Designing a nanobody against an Elizabethkingia DUF4286 protein

A leucine on one of the target's helices sat in the middle of this binding site, touched by several nanobody side chains at once. Beside the helices ran a β-strand carrying hydrophobic residues and a glutamate. The target was a DUF4286 domain-containing protein from Elizabethkingia, possibly just one domain of it, and the binder was a 123-residue nanobody (VHH). All structures and effects described here were computed, and none was measured by experiment.

Target sequence: MSVLSVTFHVESKVQPQWYDFLEKEFPGLIENLYDLEKYIFSEVSSSYIDEGKNYNLLMIFGDHEIRAGFLLNEMQNLSEIIHGKFSQEEVMIFITELNPITKKL

Starting nanobody: QVQLVESGGGLVQAGGSLRLSCAASESTLIIWYMGWFRQAPGPEREFVATIKLIDDSTYYRNSVKGRFTISRDNAKNTVYLQMNNMKPEDTAVYYCAALVVDPERGGNVYYYWGQGTQVTVSS

A model of the two together, with the target as the first chain:
């Protein structure tokens, strides 16, 4: 099991456009990603953020090889689609690889 | 910005070998992964191999395991793909790709692609 944690930081001024994207396009994009076993997409709850909002896409893969291929292929495609609609200043993408130590699913 | 320049493509007979190179320009960005994708006539670009630059971990598409080897030269910021025992189905345009991290923007990530190099395997 391998995990990829992707955080999107979305500036306040583009929130309406981001909500529209999440409603109309994002579900179709996620369902078209190859080799993705399970995911959770969430709005991040934080009292420390003065500007914008964070959203997290937590993804589970079968192994490290599948995750590495996904990171360089499917995540690249998703990033291009997002940055075709939002500048890199308006939506920033942060990626963390997580290697489970313990798990209960 | 990171610029990627591929070289080493060409024509080879089945069972032969080629070595591809990808040189990355110097940058303030940190290269996290470098790797290779390929696109044959028809559908999508497919993952071939990648190397994680912090620890040299390598990952391969199953169909190339044991035939292809990805490696790098730390001194030159260059990644190589050694392709042995080549088959006609390996015929494609091979693209170098890099996933980079901008430490000055909190770790924001960017993807860069080379222009591609043609590899043709004759039967």
């Amino acid at each position: 099991m391998s995990v990829l944690s992707v955080t999107f930081h979305v500036e306040s001024k583009v929130q309406p456009q981001w909500y529209d994207f999440l409603e109309k396009e994002f579900p179709g994009l996620i369902e078209n990603l190859y080799d993705l076993e399970k995911y959770i997409f969430s709005e991040v709850s934080s009292s420390y953020i003065d500007e914008g909002k964070n959203y997290n896409l937590l993804m589970i893969f079968g192994d490290h090889e599948i995750r590495a291929g996904f990171l360089l292929n499917e995540m690249q495609n998703l990033s291009e689609i997002i940055h075709g609609k939002f500048s890199q200043e308006e939506v920033m993408i942060f990626i963390t690889e997580l290697n489970p130590i313990t798990k209960k699913l | 910005q990171v610029q990627l320049v591929e070289s080493g493509g060409g024509l080879v007979q089945a069972g032969g070998s080629l070595r591809l190179s990808c040189a990355a320009s110097e940058s303030t960005l940190i290269i996290w992964y470098m790797g290779w994708f390929r696109q044959a006539p028809g559908p999508e670009r497919e993952f071939v191999a990648t190397i994680k630059l912090i620890d040299d971990s390598t990952y391969y598409r199953n169909s190339v395991k044991g035939r292809f080897t990805i490696s790098r030269d730390n001194a030159k910021n260059t990644v190589y793909l050694q392709m042995n025992n080549m088959k006609p189905e390996d015929t494609a345009v091979y693209y170098c790709a890099a996933l980079v991290v901008d430490p000055e923007r909190g770790g924001n990530v960017y993807y860069y692609w080379g222009q591609g190099t043609q590899v043709t395997v004759s039967s």

Numbering runs sequentially along each chain and follows no antibody scheme. At the start, the binder's Y33, F37, T50, L99 and Y111 surrounded that leucine, the target's L72, while CDR3 paired with the target's strand at I93. Each candidate was made from the best design so far and compared with it. Mutations always refer to the binder.

Candidate 1. Y110L replaced a CDR3 tyrosine that lay against Q88 in a target loop. Taken alone, the variant may well bind more tightly than the starting design, according to the prediction, and it was carried forward. Leucine still touched Q88, and the binder's framework F47 gained contact with the target's L72. A smaller aliphatic side chain apparently served this spot without a ring or hydroxyl.

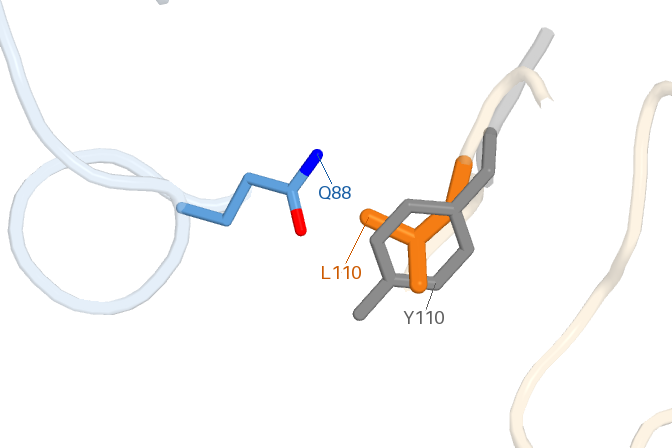
Y110L beside target Q88, with the old side chain in gray, the new one in orange and target residues in blue. Each close-up shows one of several predicted models, with close polar atoms joined by dashes; the text counts only contacts that most of the models share.

Candidate 2. Y111S changed a CDR3 tyrosine that hydrogen-bonded to the backbone of target L71 and rested on Q76 and S79. The predicted verdict for binding was severe impairment. Serine kept only the Q76 contact. Although the binder's V109 gained contact with target M75, other contacts were lost, including the salt bridge from binder R105 to target E89. Serine was probably too short to fill the ring's place against the helix.

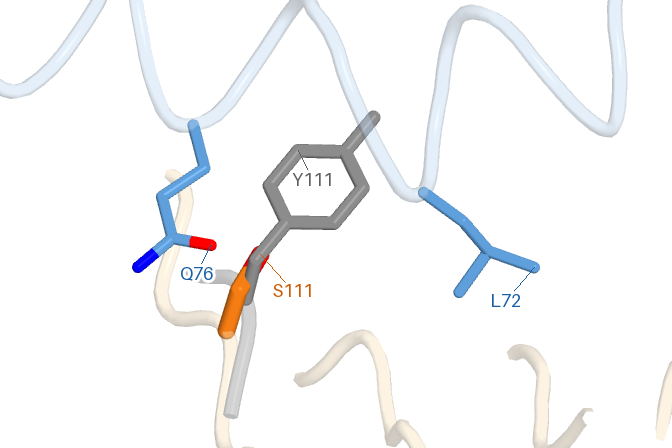
Y111S with target L72 and Q76, the old binder laid onto the new pose.

Candidate 3. R105H and L110M came together in CDR3, where R105 formed a salt bridge with target E89 and touched M92, and L110 touched Q88. In the model, the pair seemed unfavorable to binding and was dropped. Histidine only grazed M92 and F94, and methionine only grazed Q88. Histidine is shorter than arginine and mostly uncharged, which could explain the missing salt bridge, but either mutation might have caused the decline.

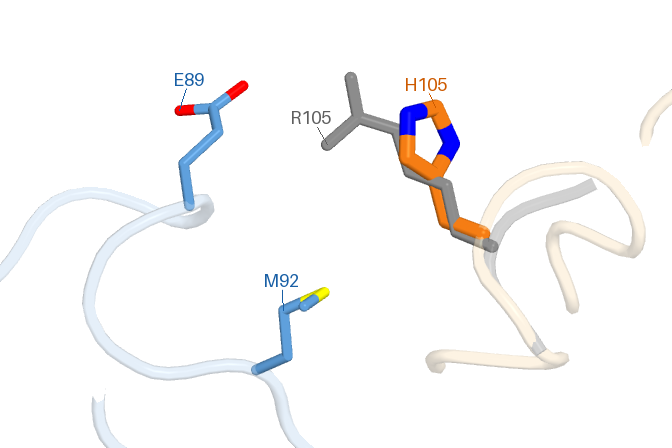
R105H near target E89 and M92.

Candidate 4. Y111P replaced the tyrosine that bonded to the backbone of target L71 and lay on Q76 and S79. The change was predicted to hurt binding badly. No reliable complex emerged, so new contacts could not be assigned. Proline lacks the aromatic ring's reach and restricts the backbone, and either property could have disturbed this end of CDR3.

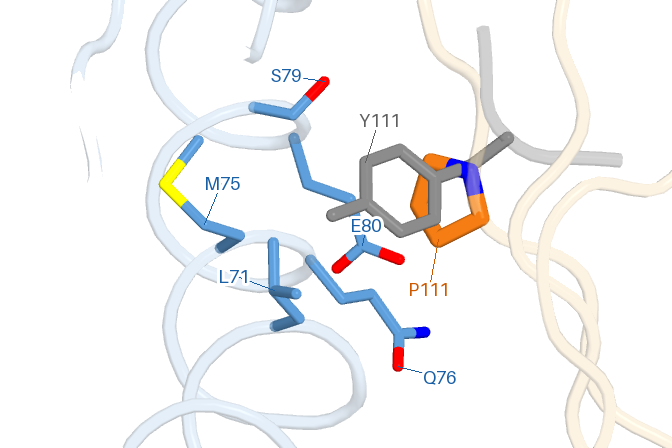
Y111P with target L71, M75, Q76, S79 and E80.

Candidate 5. N108Q lengthened a CDR3 asparagine that touched target M92 and F94 and hydrogen-bonded to the backbone of I93. Computed binding held about steady, and the best design so far was retained. Glutamine preserved these interactions, and the binder's W32 picked up target L71. The longer amide seemed to do the same job as the shorter one.

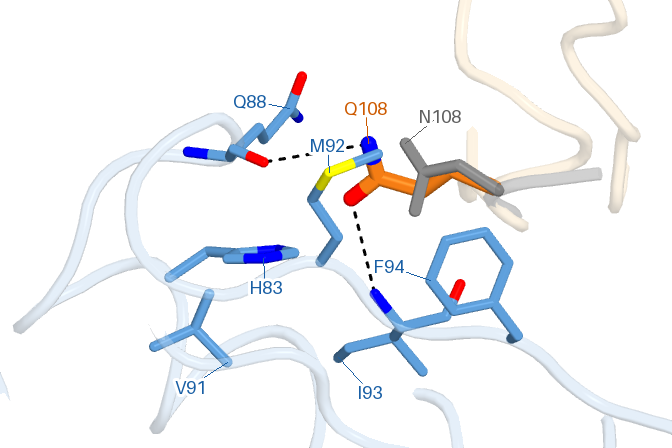
N108Q among target residues including M92, I93 and F94.

Candidate 6. N108A removed the amide from the same asparagine, which lay on target M92 and F94 and bonded to I93. The expected effect on affinity was beneficial, and this became the best design so far. Alanine kept the M92 and F94 contacts but lost the hydrogen bond, while binder F47 lost contact with target L72. A methyl group may have suited these nonpolar neighbors better than an amide, which is costly to strip of water.

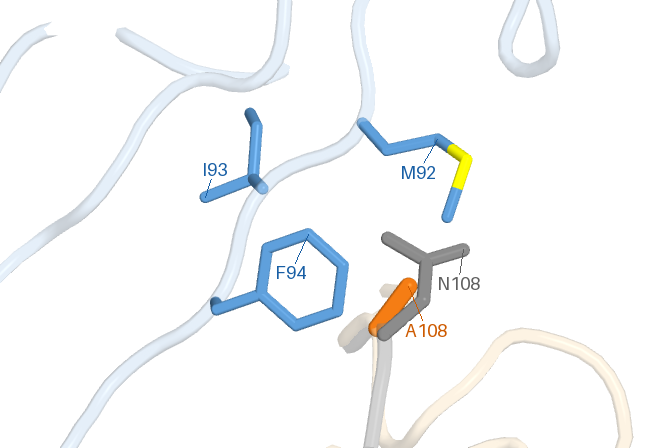
N108A beside target M92, I93 and F94.

Candidate 7. R105K replaced the arginine that lay against target E89 and formed a salt bridge with it. On its own, this variant was predicted to bind about as tightly as the best design so far, and it was not adopted. Lysine retained the salt bridge with less packing, suggesting that either long, positive side chain could serve.

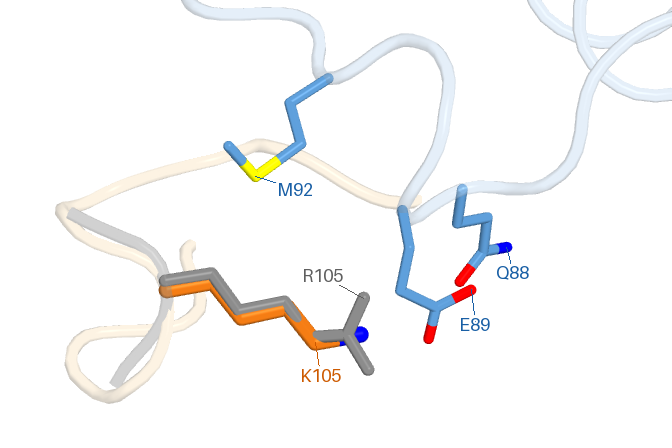
R105K with target Q88, E89 and M92.

Candidate 8. R105L and G106V altered the partner of target E89 and the adjacent CDR3 glycine, which only brushed F94. With both introduced, the computed verdict was a large impairment. The complex could not be modelled with confidence. Leucine cannot form a salt bridge, and valine restricts a backbone that glycine leaves flexible, but their effects were not separated.

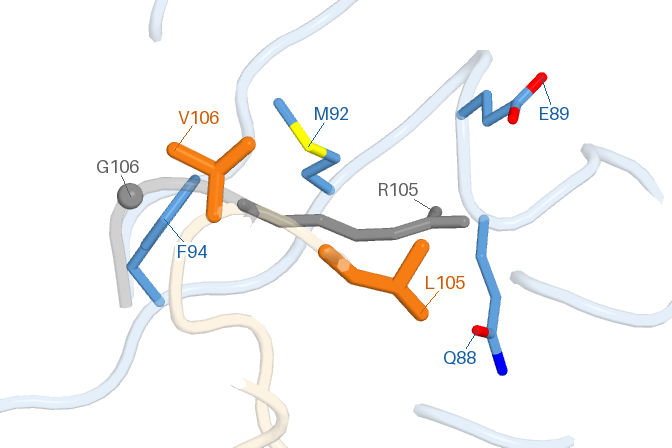
R105L and G106V with target Q88, E89, M92 and F94.

Candidate 9. L99F enlarged a CDR3 leucine that rested on target L71. The mutation appeared strongly unfavorable to predicted binding, and it left no dependable pose. Both residues are hydrophobic, so the likely difficulty was shape, with a rigid ring too bulky for the space against the helix.

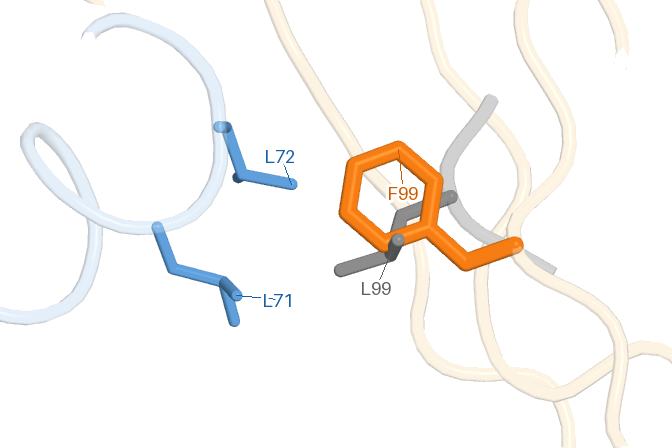
L99F near target L71 and L72.

Candidate 10. G106W and Y111R replaced the glycine at the edge of target F94 and the tyrosine that bonded to L71 and covered M75, Q76 and S79. Together they were predicted to hurt binding greatly. The binder's position became uncertain. Tryptophan might have crowded the loop, while arginine put a charge where a ring had packed, and neither could be blamed alone.

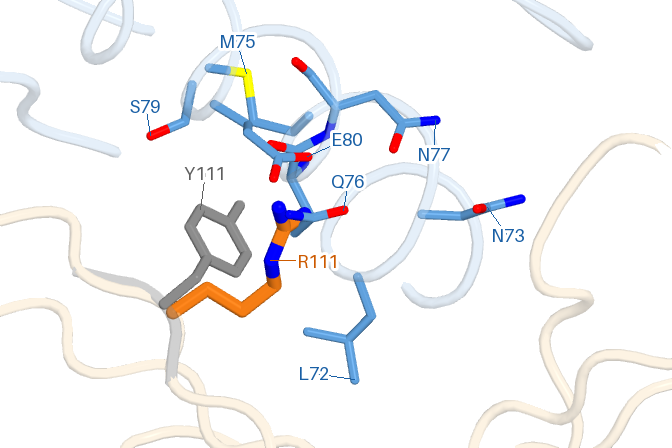
Y111R with target residues including L72, M75, Q76 and S79, the variant laid onto the earlier design's pose.

Candidate 11. Y33K and Y59N changed tyrosines in CDR1 and CDR2. Y33 touched target L71, L72 and E97 and hydrogen-bonded to E97, while Y59 lay on H64, E65 and A68. Modelled binding deteriorated sharply against the best design so far. No trustworthy pose remained. Lysine could in principle pair with E97, but losing one or both aromatic surfaces presumably outweighed any such attraction.

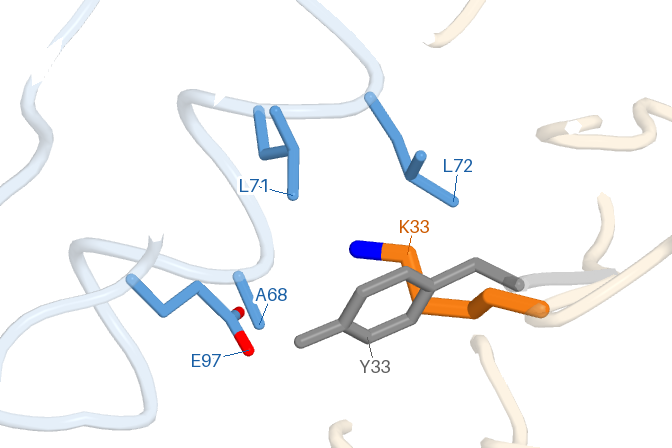
Y33K with target A68, L71, L72 and E97, the variant laid onto the earlier design's pose.

Candidate 12. V109I extended a CDR3 valine that touched target I93 and I95 and shared a backbone hydrogen bond with I93. Essentially no effect on affinity was expected, so valine stayed. Isoleucine kept these interactions, and binder F47 regained target L72. Both β-branched residues favor an extended backbone, which probably explains why either suited the strand pairing.

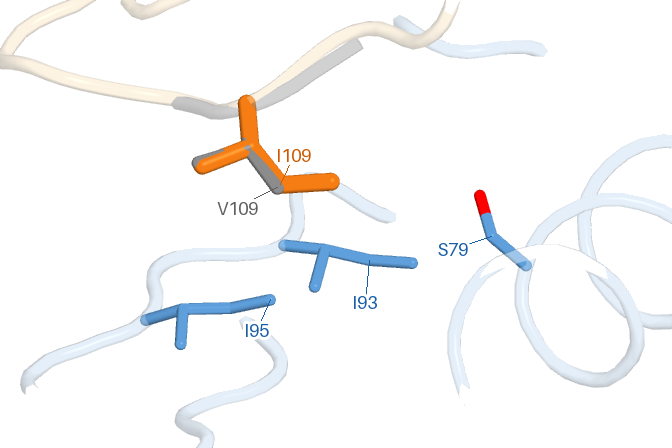
V109I with target S79, I93 and I95.

Candidate 13. L99I and Y111F changed the leucine on target L71 and the tyrosine that bonded to L71 and lay on M75, Q76 and S79. By the prediction, this variant may well bind more tightly than the best design so far, and both mutations were carried forward. I99 touched L71 and L72, while F111 lost the hydrogen bond but kept the packing and added I95. The binder's F47 and A97 gained target L72 as its Y33 and F37 lost it, and its R45 bonded to target N77. A better nonpolar fit was plausible, although neither mutation was tested alone.

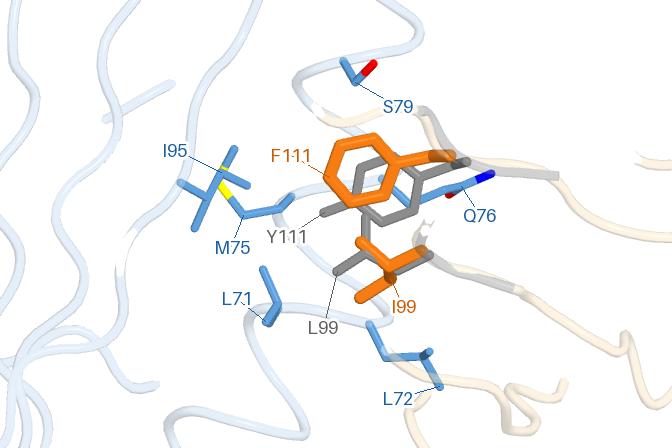
Y111F and L99I with target L71, L72, M75, Q76, S79 and I95.

Candidate 14. T50F replaced a CDR2 threonine that touched target L72. With it introduced, the predicted verdict was impairment, and threonine was kept. Phenylalanine still touched L72, but hydrogen bonds disappeared between binder R45 and target Q76 and N77, and between the backbone of binder Y60 and target E65. The larger ring may have nudged the framework away from the helices.

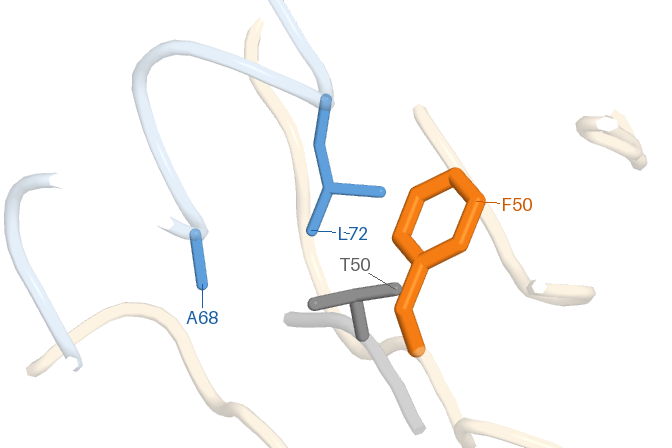
T50F beside target A68 and L72.

Candidate 15. I99F and A108L enlarged the residues lying on target L71 and L72 and on M92 and F94, respectively. The combination seemed highly unfavorable to computed binding and gave no credible complex. Phenylalanine at 99 had already fared badly alone and may have sufficed to cause this, so little could be learned about leucine at 108.

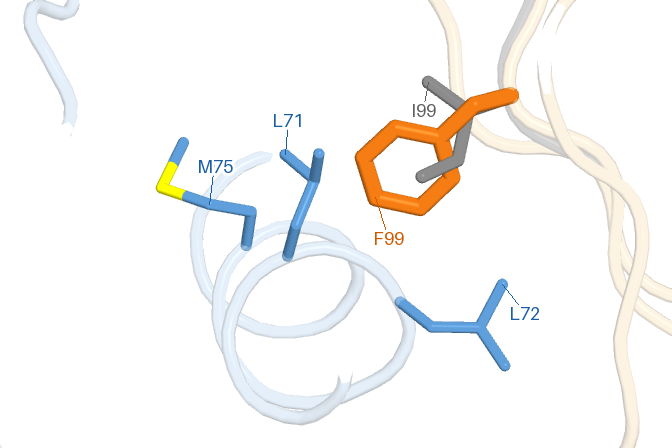
I99F with target L71, L72 and M75, the variant laid onto the earlier design's pose.

Candidate 16. W32N and F111H replaced the CDR1 tryptophan on target L71, I95 and E97 and the phenylalanine on M75, Q76, S79 and I95. The change was expected to hurt binding severely. The model could not place the binder reliably. Both replacements were smaller and more polar, probably reducing the nonpolar cover around I95, but their separate contributions remained unknown.

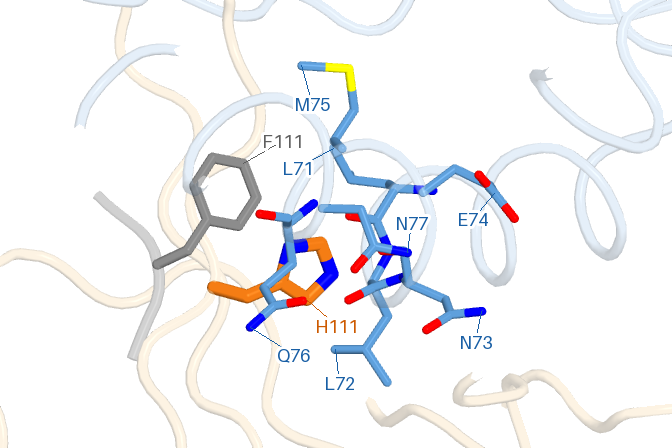
F111H with target residues including L71, L72, M75 and Q76, the variant laid onto the earlier design's pose.

Candidate 17. I99M replaced the isoleucine that touched target L71 and L72. Predicted binding fell far below that of the best design so far. Methionine touched only L71. The binder's Y33 and F37 regained target L72, but its A97 lost L72, its W32 lost L71 and its R45 lost the bond to Q76. A long, flexible chain perhaps fitted less well than a compact, branched one, though these shifts did not fully explain so large a drop.

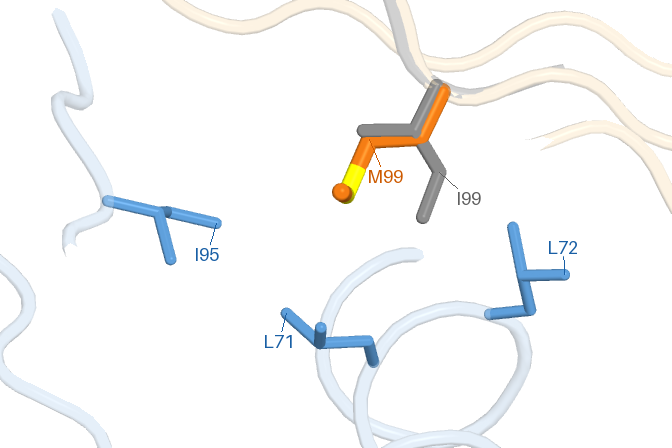
I99M with target L71, L72 and I95.

The best design overall was candidate 13, carrying L99I, N108A, Y110L and Y111F. It was predicted to bind far better than the starting nanobody, and its interface was modelled with confidence.

Final nanobody: QVQLVESGGGLVQAGGSLRLSCAASESTLIIWYMGWFRQAPGPEREFVATIKLIDDSTYYRNSVKGRFTISRDNAKNTVYLQMNNMKPEDTAVYYCAAIVVDPERGGAVLFYWGQGTQVTVSS

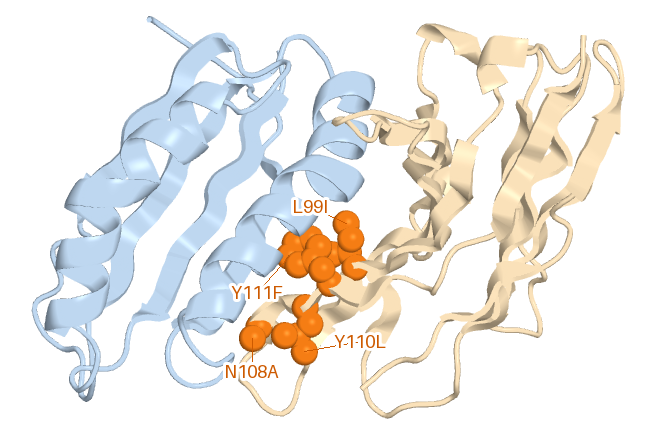
The whole final complex, with the target in pale blue, the binder in pale orange and side chains that differ from the start as orange spheres.

For this target, the predictions favored a close nonpolar fit around L71, L72 and I95. On the binder, that meant a branched aliphatic residue at 99, a modest side chain such as threonine at 50, and phenylalanine or tyrosine at 111, where the ring appeared to matter more than the hydroxyl. The aromatic W32, Y33 and Y59 also carried the modelled interface, although they were changed only in paired mutations.

Along the target's strand and neighboring loop, the predictions favored alanine at binder position 108, valine or isoleucine at 109, leucine at 110, and arginine or lysine at 105 to meet target E89. Salt bridges from binder K52 to target E97 and from binder K65 to target E65 were present in the final model but went untested. The predictions argued against phenylalanine or methionine at 99, phenylalanine at 50, and serine or proline at 111. With less certainty, because other mutations accompanied them, they also argued against removing the charge at 105, enlarging G106, or exchanging the interface's aromatic residues for polar or charged ones.